Target, an ANR family transcriptional regulator from Xenorhabdus: MKNETYLDIANTAIQMEKEEKYDLAASYWGKARSVATSINAQLWSEYRQEHNEKRHLLHTGYSKAKITLREGL

Starting design, a 74-residue minibinder: SNLSEEEKEEKYKEAEEIKKEKQKKIDKLSEKILKLVDEDSEESEEEVKKLIAEIEEAFNEMAIKLMLIRLALQ

The site is largely helical. The binder's first helix lies against target W44, the connecting loop meets target S38, and the second helix runs along target L43, Y47, H51 and L58. All structures and effects on binding here are computed, not measured. Each step edits the current lead, initially the starting design, and every edit names a binder residue.

Step 1 is E5Q, which neutralizes a first-helix glutamate with no stable target contact. Under this edit, predicted binding is essentially unaffected. The glutamine also stays clear of the target.

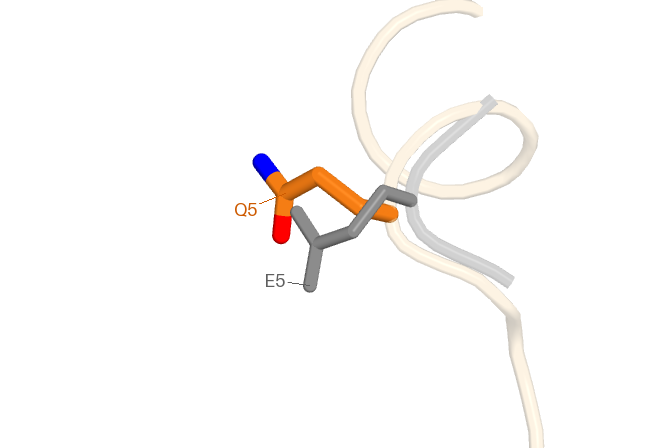
E5Q, with the old binder overlaid on the new pose, the old side chain gray and the new one orange; target residues, otherwise blue, are too distant to draw. Here and below, any dashes link polar atoms that lie close in one sampled model; only those that persist from model to model count as bonds in the text.

Step 2, L73F, enlarges a second-helix leucine that has no lasting contact. Predicted affinity holds. The ring finds no steady partner either, so its extra surface probably goes unused.

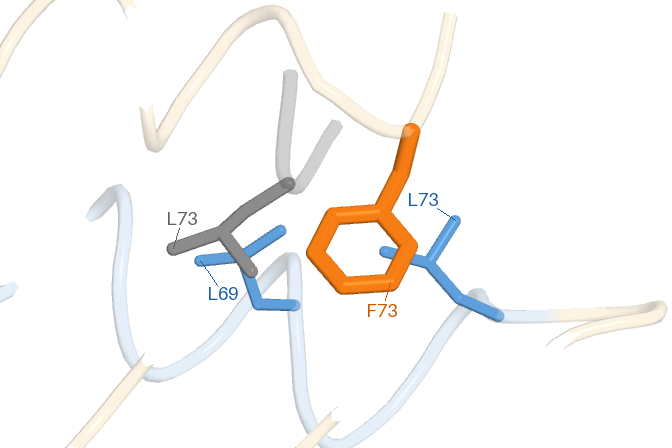
Binder L73F with target L69 and L73.

Step 3 is R70K, at an arginine that only grazes target G61, Y62 and A65. The binder is expected to bind about as before. Lysine keeps the positive charge and brushes target G61, and so loose a contact may have little to lose.

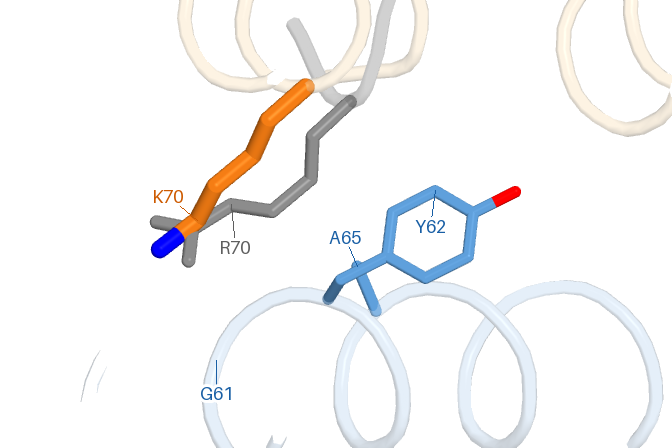
R70K with target G61, Y62 and A65.

Step 4, L36T, replaces a leucine lightly touching target N40 near the end of the first helix. Relative to the current lead, the modelled interaction is neither stronger nor weaker. The backbones of binder T36 and E39 now hydrogen-bond to target N40, but binder D40 loses its bond to target S38, perhaps an even trade.

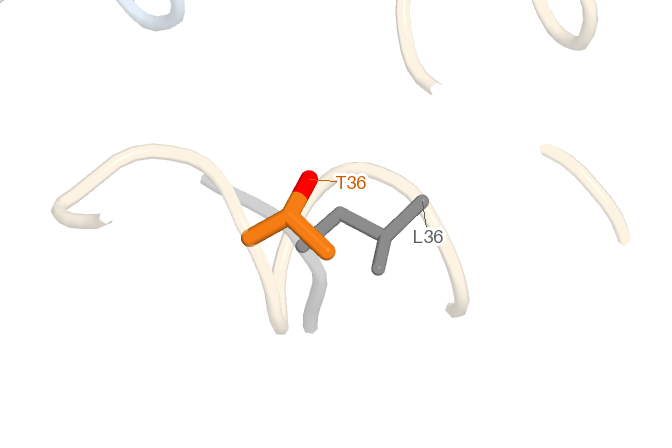
L36T, with no target residue near enough to draw.

Step 5 is K49F, at a second-helix lysine resting on target L43. Compared with the current lead, the variant shows no real change in computed affinity. Phenylalanine covers the same leucine, which suggests that lysine's hydrocarbon stem already does the job.

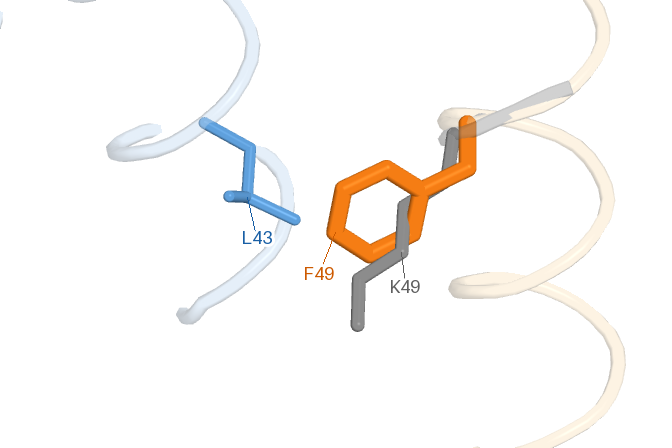
K49F with target L43.

Step 6, V48R, changes a second-helix valine seated against target N40 and L43. The edit makes predicted binding weaker. No reliable pose emerges, but a long, charged side chain plausibly fits poorly in this compact space. The starting design remains the current lead.

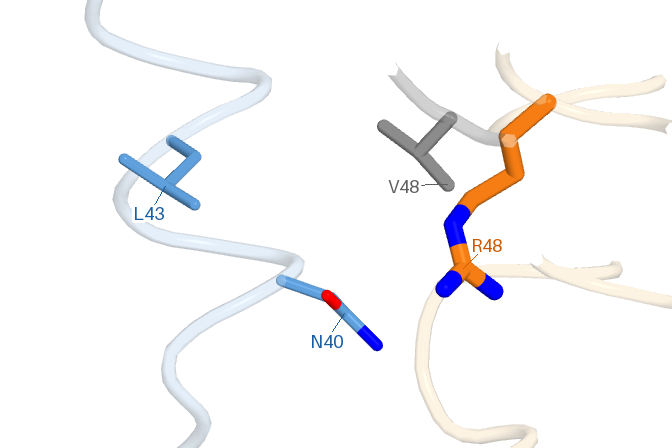
V48R with target N40 and L43.

Step 7 is I52L, a turn further along, where isoleucine lies against target Y47. Under I52L, modelled binding is about the same. Leucine touches target L43, W44 and Y47, so this hydrophobic patch appears to accept either branched shape.

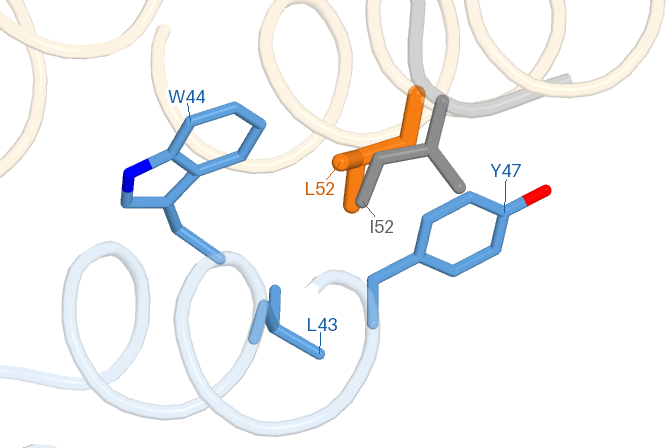
I52L with target L43, W44 and Y47.

Step 8, Q74V, alters the terminal glutamine, which skims target L69. Computed affinity holds. Valine makes no persistent contact, consistent with a chain end that contributes little.

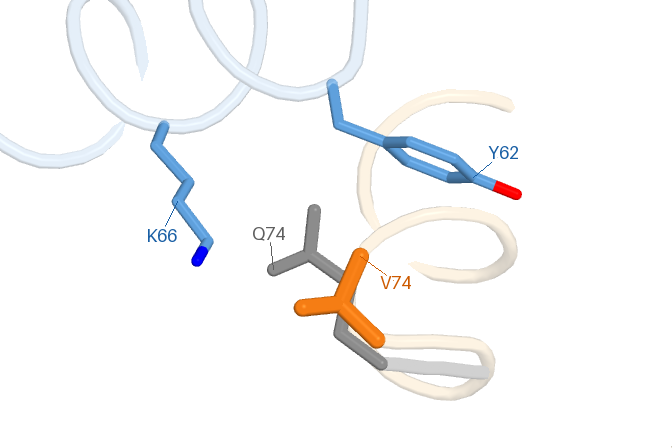
Q74V, old binder overlaid on the new pose, with target Y62 and K66.

Step 9 is S30N, at a first-helix serine lying against target W44. The edit is predicted to make the binder bind far better. Asparagine keeps that packing and adds a hydrogen bond to the tryptophan, probably because its amide reaches further than serine's hydroxyl. Well away from the edit, binder E9 forms a salt bridge with target R70, and binder Y12 packs against that arginine and bonds to its backbone, which may also contribute. The S30N variant becomes the current lead.

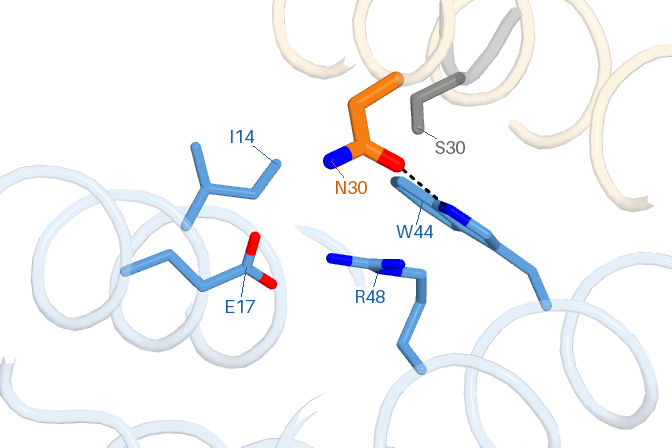
S30N with target I14, E17, W44 and R48.

Step 10, I52M, returns to the isoleucine, which now touches target L43 and Y47. Relative to the current lead, the predicted interaction is much weaker. Methionine contacts target W44 and Y47, while the hydrogen bonds from binder N30 to target W44 and binder Q23 to target R55 disappear. Leucine is tolerated here, albeit before S30N, so the likely trouble is a longer, more flexible chain unsettling the region around the tryptophan.

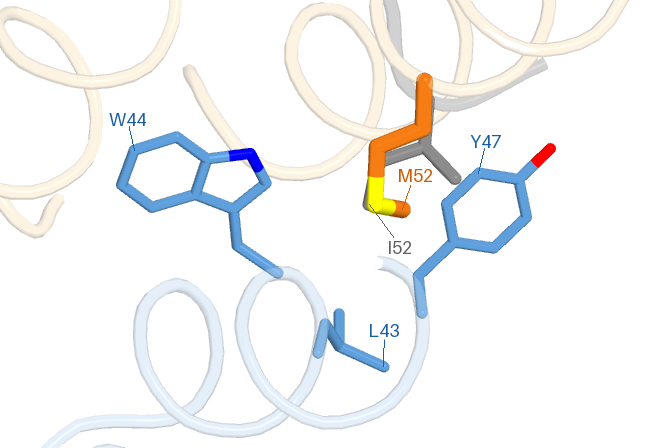
I52M with target L43, W44 and Y47.

Step 11 is F59N, replacing a second-helix ring that spans target H51, K54, R55 and L58. Against the current lead, the variant shows a large loss of predicted affinity. Its pose is too uncertain to interpret, but a small amide presumably cannot replace the ring's broad nonpolar surface.

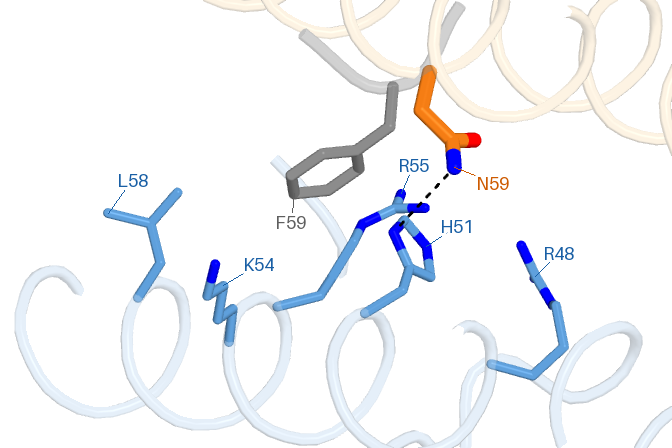
F59N with target R48, H51, K54, R55 and L58.

Step 12, L66I, reshapes a second-helix leucine in marginal contact with target L58 and L73. The edit leaves computed binding no different. Isoleucine settles more firmly against both, and the contacts do not explain why this brings no gain.

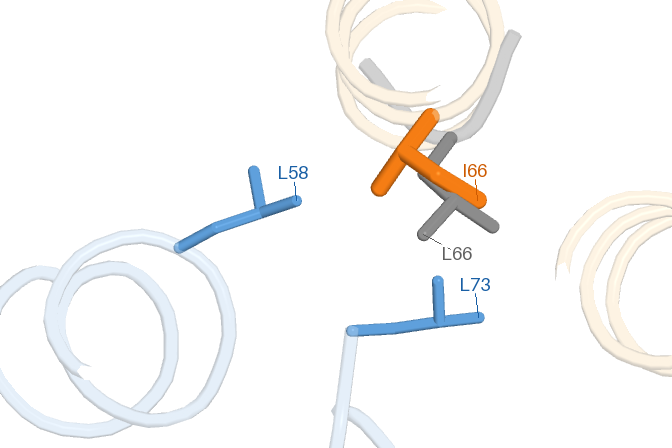
L66I with target L58 and L73.

Step 13 is D40T, at the loop aspartate that hydrogen-bonds to target S38. Under D40T, predicted binding is worse. Threonine holds no steady contact, although neighbouring backbone groups gain bonds to target S38 and N40. The aspartate's bond also vanishes harmlessly in other variants, so its charge or its influence on loop shape may matter more.

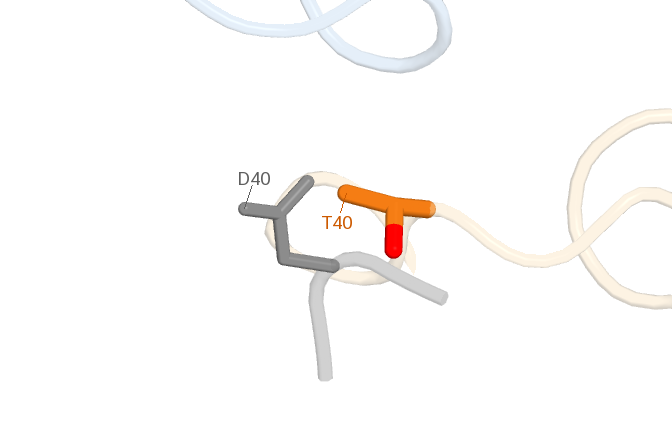
D40T, old binder overlaid on the new pose, with no target residue in drawing range.

Step 14, R70Q, edits an arginine that now bonds to the backbone of target G61 and lies along target Y62 and L69. As a result, predicted affinity falls sharply. There is no dependable pose to inspect. Given that lysine is tolerated in step 3, either positive charge matters here or the position matters more once S30N is present.

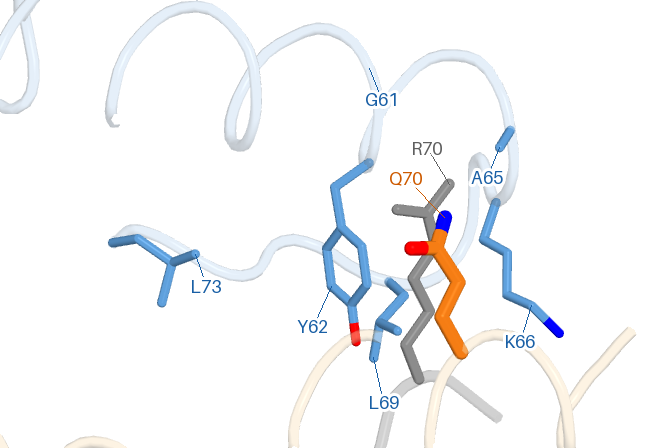
R70Q with target G61, Y62, A65, K66, L69 and L73.

Step 15 is Y12R, at the first-helix tyrosine that packs against target R70 and L73 and bonds to the former's backbone. The binder is expected to bind much as before. The pose shifts, and the new arginine has no stable partner. Binder D27 gains a salt bridge to target K18, and binder N30 and L34 reach target I14 and L7 respectively, which may offset the lost contacts.

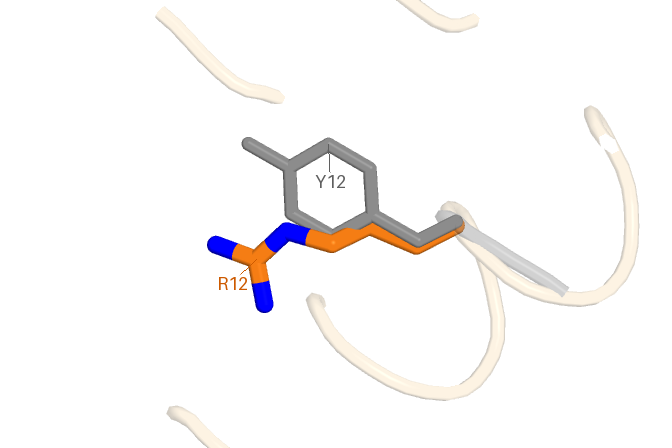
Y12R, old binder overlaid on the new pose, with no target residue close enough to show.

Step 16, L34F, puts a ring in place of a first-helix leucine that touches target W44. Relative to the current lead, the modelled interaction is stronger. Phenylalanine bridges target L7 and W44, probably filling this hydrophobic surface more completely. Binder N30 also gains target I14, and binder D27 pairs with target K18. L34F joins S30N in the current lead.

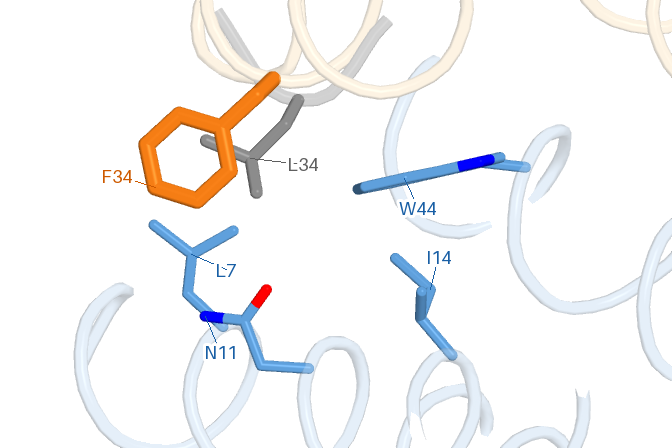
L34F with target L7, N11, I14 and W44.

Step 17 is A15R, at a first-helix alanine tucked against target L73. Compared with the current lead, this binder shows a large loss of computed affinity. Arginine finds no lasting contact, the pose moves, and binder E9 and Y12 let go of target R70. Y12R loses similar contacts without penalty, so crowding where only a methyl group sat is a likelier cause than those losses alone.

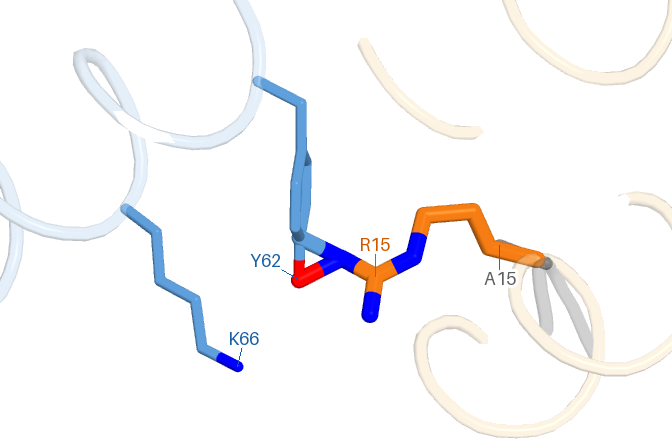
A15R, old binder overlaid on the new pose, with target Y62 and K66.

Step 18, E45V, replaces a glutamate that leans on target L43 early in the second helix. The edit makes no appreciable difference to predicted binding. Valine only grazes target I39, N40 and L43, suggesting that the charge is dispensable and the added hydrophobicity poorly used.

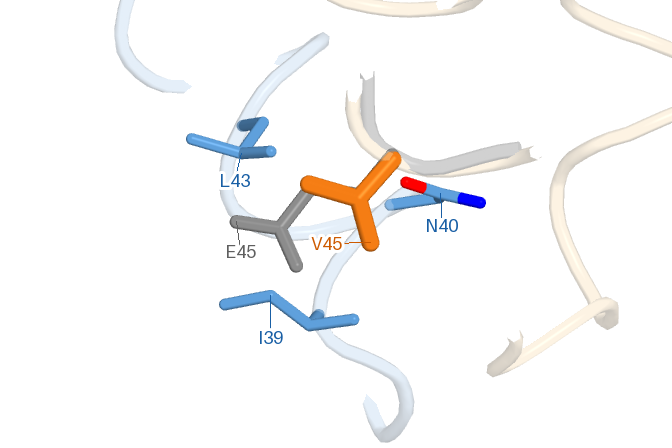
E45V with target I39, N40 and L43.

The best design carries S30N and L34F and is predicted to bind far better than the start: SNLSEEEKEEKYKEAEEIKKEKQKKIDKLNEKIFKLVDEDSEESEEEVKKLIAEIEEAFNEMAIKLMLIRLALQ

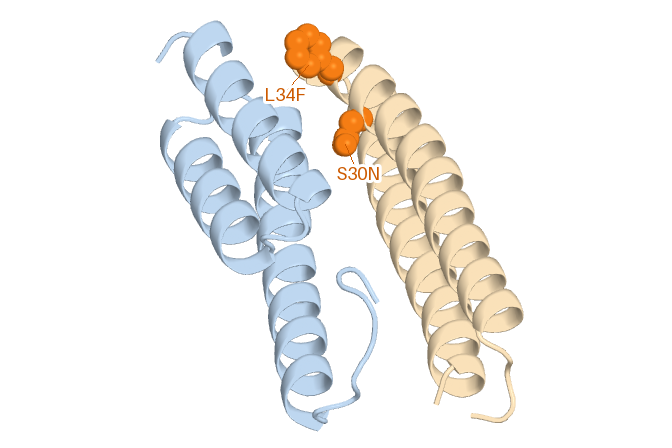
The whole final complex, target pale blue and binder pale orange, with side chains that differ from the start as orange spheres.

The predictions favor a binder built around target W44 and its hydrophobic neighbours L7, I14, L43 and Y47. That means an asparagine at binder position 30 to hydrogen-bond to the tryptophan, a phenylalanine at 34 to extend toward target L7, and a branched aliphatic residue at 52. Further along, they favor keeping binder F59, which finally rests against target E17, R48 and H51, and binder R70, which meets target Y62, L69 and L73. Binder positions 15 and 48 appear to need compact side chains, and the loop does better with aspartate than threonine at 40.

The binder substitutions to avoid, by these predictions, are arginine at 15 or 48, methionine at 52, and a neutral amide at 59 or 70. Binder positions 5, 12, 36, 45, 49, 66, 73 and 74 each tolerate the one alternative tried, but gain nothing from it.